# Reading a minibinder interface, side chain by side chain

A phenylalanine flanked by glycines stood out in a loop of our target, a DUF4362 domain-containing protein from Bacillaceae. Against this site lay a 74-residue minibinder made of two helices. All structures here were modeled, and every effect on binding was a computed estimate that no experiment had checked.

The target sequence: MKKLFPLYILVSLILLACQTQEEPAPKLPDYKPSEDDIVSMHGEIQNLDRFNSFIVHVQQGRKDTIRVVSYTEEGAPILHDLEYDGQVIHSILDTRRDGFGAGMIEERECKSVDIEKGKKQSNYTLTGCGWKKEDYSILIISK

The starting binder: SEELERKVKELYGKLKKMNERGERLIKKLEKFKEKGVSPDSKEVQLAMIELFQNNEAIYRYLFILEDELEELEQ

Backbone model:
């Protein structure tokens, strides 16, 4: 098990060294998932077959586009658009409704999706995104 | 530049929020352990997933901060 506690100690020390003023993010309308969305809520995944089709299409070099909707502990929707153009996956991660997160839109171009299978879950991640840490978790499926 | 300095201060504000969530998630997991909730339960798994994702967001924004500071040196 990775030790996550030291990360929070480090971040706390950085914040003590620099005081910042935070502006409130603008409020956005609530998001209601469409029937085409893959929705992960409280460990339940709706439209999993659509997600699996996207993975297959990427492996085949076939264009495809999906939206994965997940929810924070506080119930805020996280919107993750994935557009495969036949060569790269355009990732648009929208956390603007999340008041305890980055609260921004992050765009990346990624090469592929990797599947990390563990004892209790499978983690689907974007790879080849050009950052020092390239992994980008899309969806975690419990066994 | 002043714009870069303003952006760095904004990122610190976001880091503060993500740290607060991380601390709440850790406390939630500690309460599950105190109550004897199985680590295989959906509640524990979801809290662990959210903590993992929160840590990844913190890491990415520390990386962004490092990159912005490098640009400020120019």
């Amino acid at each position: 098990m990775k030790k996550l506690f030291p990360l929070y100690i480090l971040v706390s020390l950085i914040l003590l060294a620099c005081q910042t003023q935070e502006e409130p993010a603008p409020k956005l309308p609530d998001y209601k998932p469409s029937e085409d969305d893959i929705v992960s809520m409280h460990g339940e995944i709706q439209n999993l077959d659509r997600f699996n089709s996207f993975i297959v299409h990427v492996q085949q070099g076939r264009k495809d586009t999906i939206r994965v909707v997940s929810y924070t502990e506080e119930g805020a929707p996280i919107l993750h658009d994935l557009e495969y153009d036949g060569q790269v996956i355009h990732s648009i991660l929208d956390t603007r409704r999340d008041g305890f997160g980055a609260g921004m839109i992050e765009e990346r171009e990624c090469k592929s999706v990797d599947i990390e299978k563990g004892k209790k879950q499978s983690n689907y991640t974007l790879t080849g995104c050009g950052w020092k840490k390239e992994d980008y978790s899309i969806l975690i499926i419990s066994k | 530049s002043e714009e870069l300095e303003r952006k760095v201060k904004e990122l610190y504000g976001k880091l503060k929020k993500m740290n607060e969530r991380g601390e709440r998630l850790i406390k939630k997991l500690e309460k599950f352990k105190e109550k004897g909730v199985s680590p295989d339960s959906k509640e524990v798994q979801l809290a662990m997933i959210e903590l993992f994702q929160n840590n990844e967001a913190i890491y990415r924004y520390l990386f962004i901060l490092e990159d912005e500071l490098e640009e400020l040196e120019q």

Each design was compared with the best one so far, which I'll call the baseline.

## 1. N19W

We began in the binder's first helix, where Asn19 had no lasting contact with the target. With tryptophan there, predicted affinity was essentially unchanged, and the starting binder remained the baseline. The pose moved, but the large ring found no steady partner either.

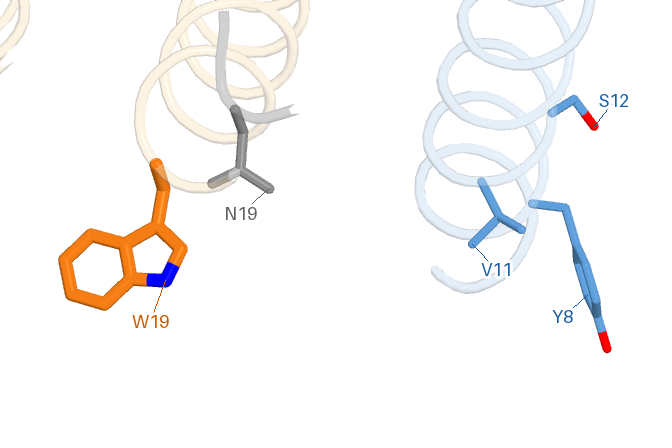
N19W near target Tyr8, Val11 and Ser12, with the old side chain in gray, the new one in orange and target residues in blue. Each close-up shows one of several predicted models, with close polar atoms joined by dashes; the text goes by what most predictions agree on, which may be fewer bonds.

## 2. R21E

Binder Arg21, in the first helix, formed salt bridges with target Glu74 and Asp98 and rested against Thr72 and Phe100. The glutamate variant was predicted to bind more weakly and was set aside. It could not be placed reliably on the target, plausibly because an acid now faced an acidic patch.

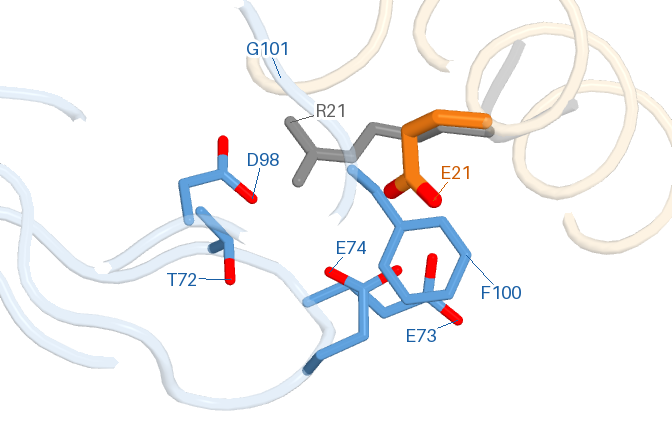
R21E laid onto the earlier pose, beside target Glu74, Asp98 and Phe100.

## 3. L65I

In the second helix, binder Leu65 made no consistent target contact. Replacing it with its isomer, isoleucine, was expected to enhance affinity greatly, and this became the baseline.

Ile65 also stayed off the target, but the pose shifted: binder Met18 reached target Ala102, binder Leu25 met target Glu73, and the charge of binder Glu50 no longer sat so close to that same glutamate. Branching nearer the backbone may have adjusted how the helices packed, though no contact at position 65 explained the gain.

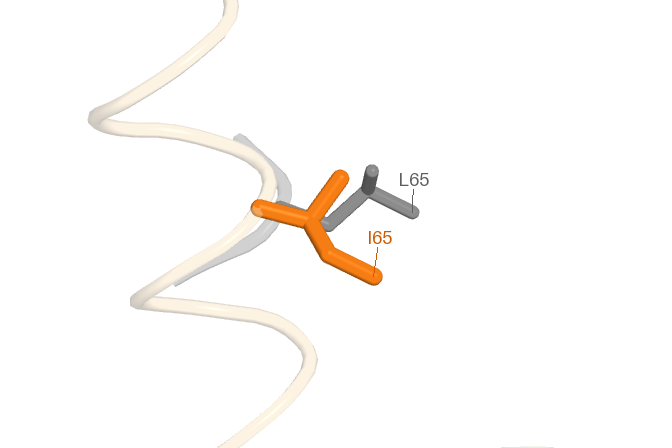
L65I, with the old binder laid onto the new pose and no target residue close enough to draw.

## 4. E73L

The binder's own Glu73, at the end of the second helix, had no regular partner on the target. A leucine there was computed to be neutral and was not kept. Although the pose changed, the leucine likewise engaged nothing steadily.

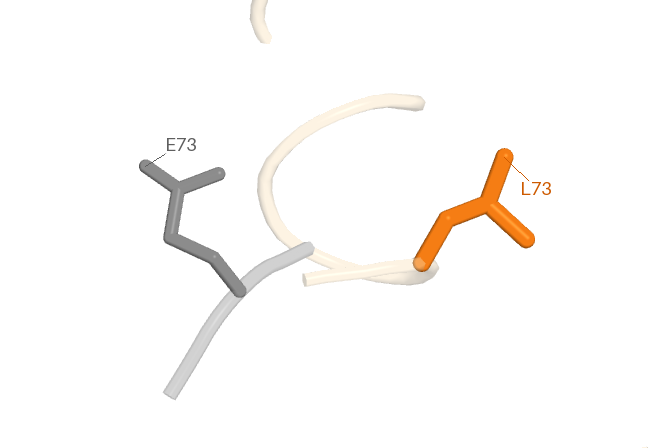
Binder E73L, with the old binder laid onto the new pose and no target residue nearby.

## 5. E56N

Binder Glu56, midway along the second helix, only grazed target Ser137. The asparagine design was inferior by the score, so glutamate stayed. Asn56 brushed target Glu134 in a shifted pose that separated binder Leu25 from target Glu73 and binder Phe52 from target Ile140. Glutamate's charge or reach may have helped position the helix.

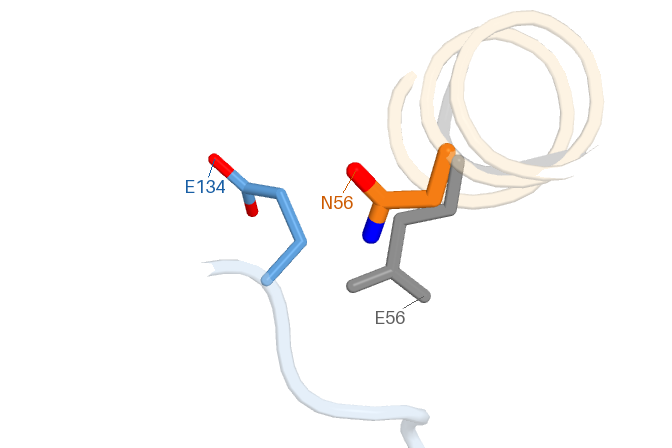
E56N near target Glu134, with the old binder laid onto the new pose.

## 6. R24P

Back in the first helix, binder Arg24 paired with target Glu73 and Glu74 and leaned on Phe100. Proline was computed to be strongly unfavorable and was rejected. No dependable pose emerged. The likely cost was twofold, since proline removes the positive charge and also lacks the backbone hydrogen that a helix needs for bonding.

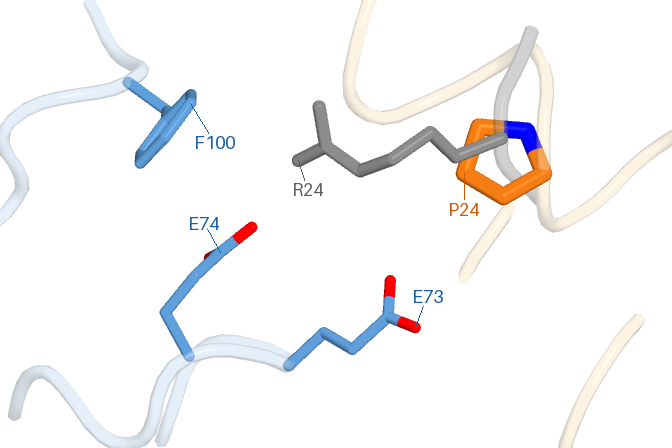
R24P beside target Glu73, Glu74 and Phe100.

## 7. E50Y

Binder Glu50, in the second helix, lay against target Glu73. With tyrosine instead, the design was predicted to bind more tightly and became the baseline. Tyr50 touched target Thr72 as well as Glu73, and binder Phe63 picked up target Glu134. Removing a negative charge beside an acidic loop was a plausible source of the gain.

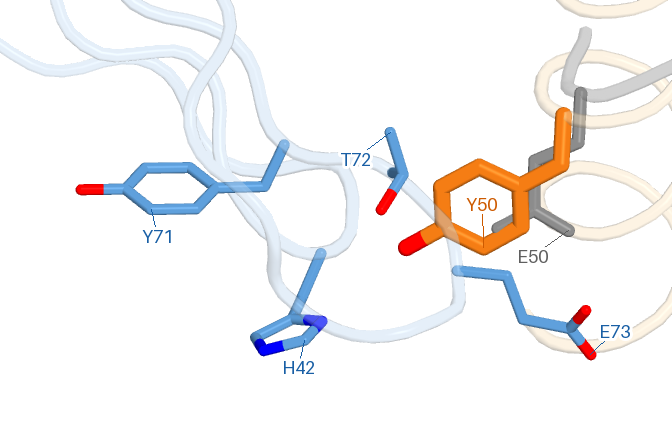
E50Y among target His42, Tyr71, Thr72 and Glu73.

## 8. Y12S

Binder Tyr12, in the first helix, had no persistent hold on the target. Trimming it to serine left expected affinity about where it was, and the baseline stood. Serine made no steady contact either, and binder Phe63 let go of target Glu134 at no evident cost.

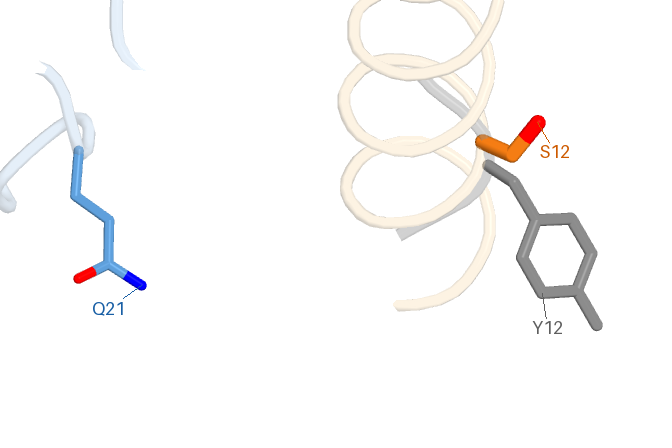
Y12S near target Gln21.

## 9. E56T

In this baseline, binder Glu56 skimmed target Asp135, Tyr136 and Ser137. Threonine was expected to reduce affinity and was not adopted. It had no stable contact with the target, and binder Phe63 lost target Glu134. Like asparagine, threonine is shorter, uncharged and less suited to a helix than glutamate, and any of these differences could have mattered.

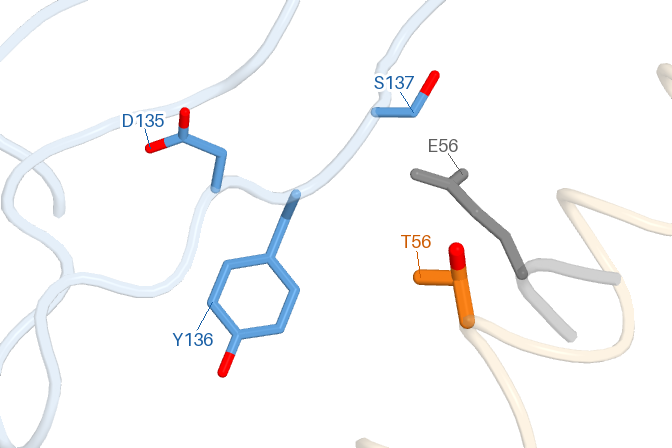
E56T beside target Asp135, Tyr136 and Ser137.

## 10. Y50N

Here asparagine replaced binder Tyr50, whose ring rested on target Thr72 and Glu73. The two designs were comparable by the score, and tyrosine stayed. Asn50 hydrogen-bonded to target Glu73, while binder Phe63 traded target Glu134 for Lys133. This suggested that losing the acid at position 50 had counted for more than gaining a ring.

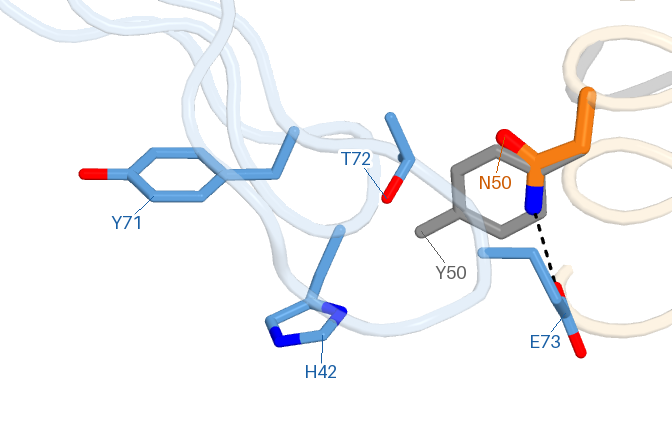
Y50N among target His42, Tyr71, Thr72 and Glu73.

## 11. R21E

Binder Arg21 now hydrogen-bonded to the backbone of target Phe100, besides touching that residue and bridging to Glu74 and Asp98. On this background, glutamate was predicted to bind far more weakly, and arginine was retained. The binder's placement was again uncertain, consistent with repulsion from the target's acids.

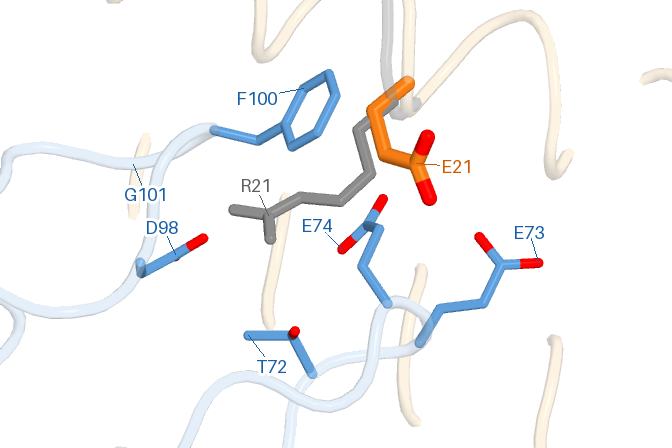
R21E superimposed on the earlier pose, near target Glu74, Asp98 and Phe100.

## 12. Y50H

Next, histidine took the place of binder Tyr50 against target Thr72 and Glu73. The replacement was computed to make little difference, leaving the baseline intact. His50 kept those contacts and hydrogen-bonded to the backbone of target Tyr71, while binder Ile64 lost target Met104. The position apparently accepted several polar, largely uncharged side chains.

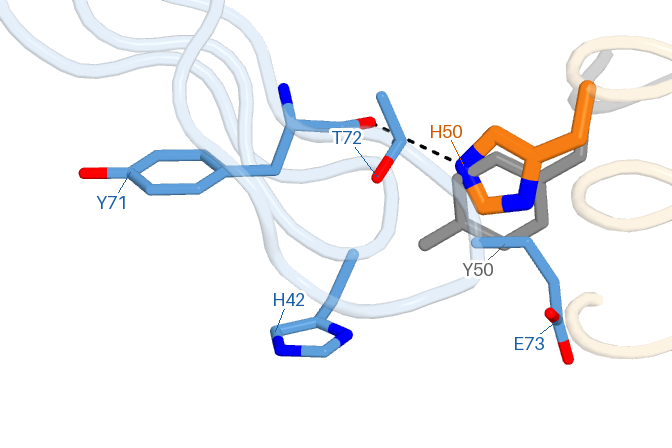
Y50H with target His42, Tyr71, Thr72 and Glu73.

## 13. Y59E

Farther along the second helix, binder Tyr59 sat against target Glu134. The glutamate design was superior by the score and was carried forward.

In a shifted pose, binder Glu59 and Glu56 both formed salt bridges with target Lys133. Glu56 also hydrogen-bonded to the backbone of target Ser137, and binder Arg60 reached target Leu93, while contacts with target Glu134 and Met104 lapsed. Negative charge probably suited this lysine-bearing loop, although removing the bulky ring may also have let the helix settle.

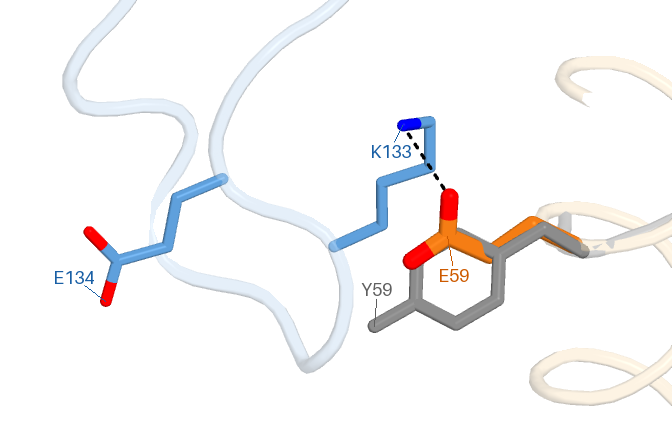
Y59E beside target Lys133 and Glu134.

## 14. M18G

Binder Met18, in the first helix, covered target Gly101 and Ala102. Glycine was expected to reduce affinity sharply, so methionine stayed. Gly18 made only glancing contact with target Phe100, and binder Arg24 slipped off that residue, though it gained a salt bridge to target Glu73. Such small target residues probably needed a substantial side chain across them, and glycine may also have loosened the helix.

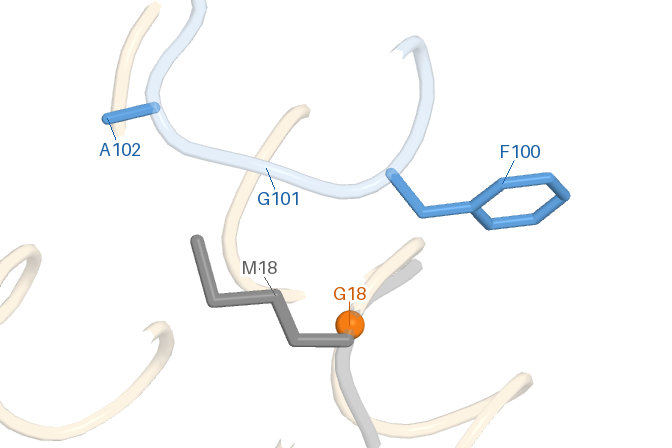
M18G opposite target Phe100, Gly101 and Ala102.

## 15. L46H

Early in the second helix, binder Leu46 touched target His42. The histidine variant was predicted to bind about as tightly and was not kept. His46 preserved the contact and added a hydrogen bond to His42, but binder Tyr50 lost its own bond to that residue, perhaps an even trade. The altered pose also brought binder Val8 and Tyr12 against target Ile14 and Leu15, without net benefit.

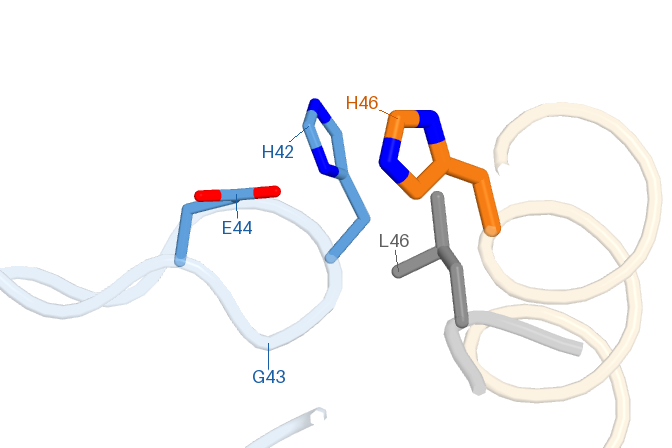
L46H near target His42, Gly43 and Glu44.

## 16. F63D

Binder Phe63, in the second helix, lay across target Trp131, Lys132 and Lys133. Aspartate was roughly level by the score, and the baseline held. Asp63 still touched Trp131 and hydrogen-bonded to the backbone of Lys132, while the pose moved and binder Glu59 lost its salt bridge. Polar interactions may have compensated for the missing ring.

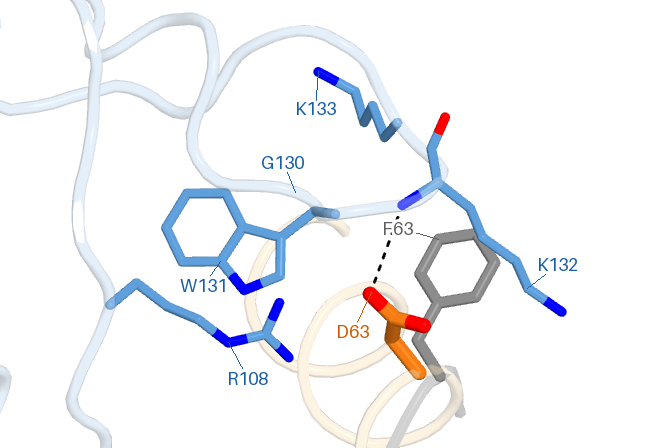
F63D beside target Trp131, Lys132 and Lys133.

## 17. E59D

This replacement shortened binder Glu59, the salt-bridge partner of target Lys133, by one carbon. Expected affinity hardly changed, and glutamate remained. In the adjusted pose, Asp59 only just reached target Lys133 and Tyr136, and neighboring binder residues lost some packing against target Lys132 and Lys133. That particular salt bridge therefore seemed dispensable, at least with the negative charge preserved.

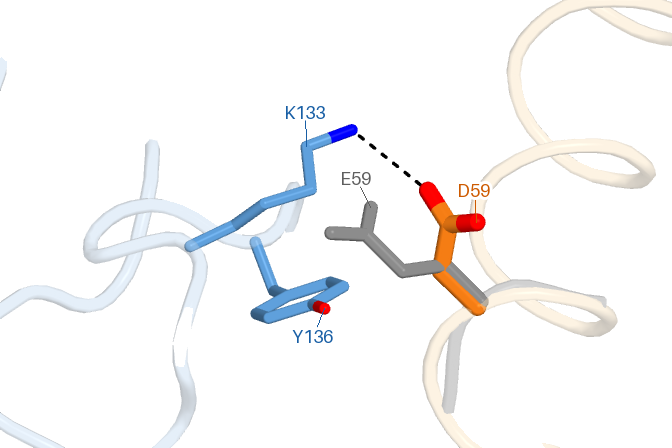
E59D near target Lys133 and Tyr136, with the old binder laid onto the new pose.

## 18. K17N

Binder Lys17, in the first helix, rested on target Phe100. Asparagine was computed to be neither favorable nor unfavorable and was not carried forward. It still touched Phe100, whose backbone now hydrogen-bonded to that of binder Met18 instead of to binder Arg21. Lysine's charge appeared unnecessary here.

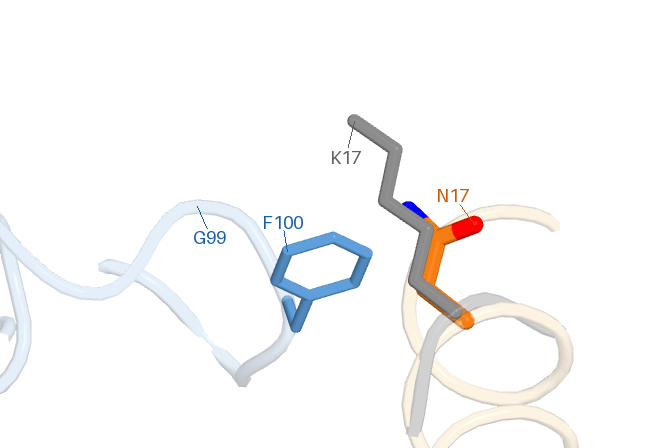
K17N by target Gly99 and Phe100, with the old binder laid onto the new pose.

## 19. R21E

With Y59E in place, binder Arg21 still engaged target Glu74, Asp98 and Phe100. Reversing its charge gave a design far inferior by the score, and the baseline stood. The model offered no trustworthy pose, suggesting that the added contacts along the second helix could not offset a charge mismatch here.

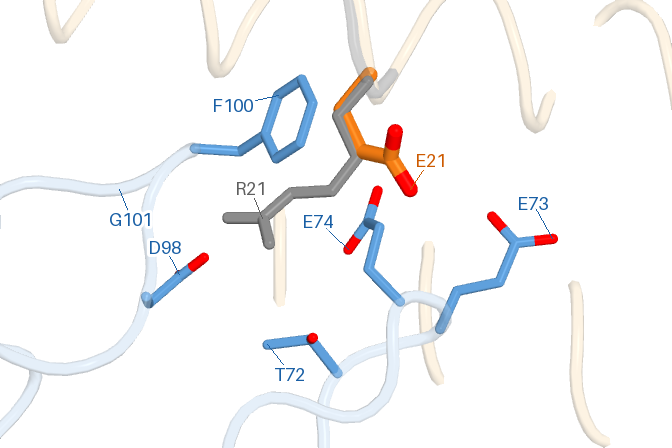
R21E placed on the earlier pose, alongside target Glu74, Asp98 and Phe100.

## What the target wanted from a binder

The best design overall carried L65I+E50Y+Y59E. It had a confidently modeled interface and was predicted to bind far more tightly than the start.

Its sequence: SEELERKVKELYGKLKKMNERGERLIKKLEKFKEKGVSPDSKEVQLAMIYLFQNNEAIERYLFIIEDELEELEQ

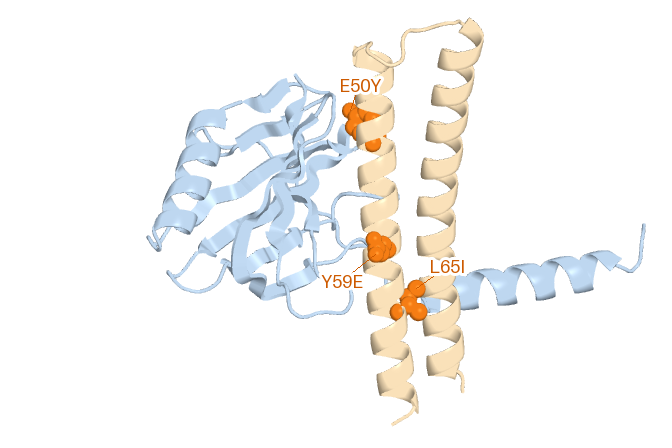
The final complex, with the target in pale blue, the binder in pale orange and the L65I+E50Y+Y59E side chains as orange spheres.

On the binder's first helix, the predictions favored arginines at 21 and 24, which met the target's acidic patch around Glu74 and flanked Phe100. They also favored a substantial hydrophobic side chain, here methionine, at 18 over target Gly101 and Ala102.

On the second helix, they favored tyrosine, asparagine or histidine at 50 beside target Glu73, along with glutamate at 56 and either acid at 59 near target Lys133. Isoleucine was strongly preferred to leucine at 65, apparently through an indirect effect. Binder positions 17, 46 and 63 touched the target but tolerated the replacements tried, as did the noncontacting positions 12, 19 and 73.

The choices to avoid, by these predictions, were glutamate at 21 or 50 facing the target's acids, glycine at 18, proline at 24, and short neutral side chains at 56.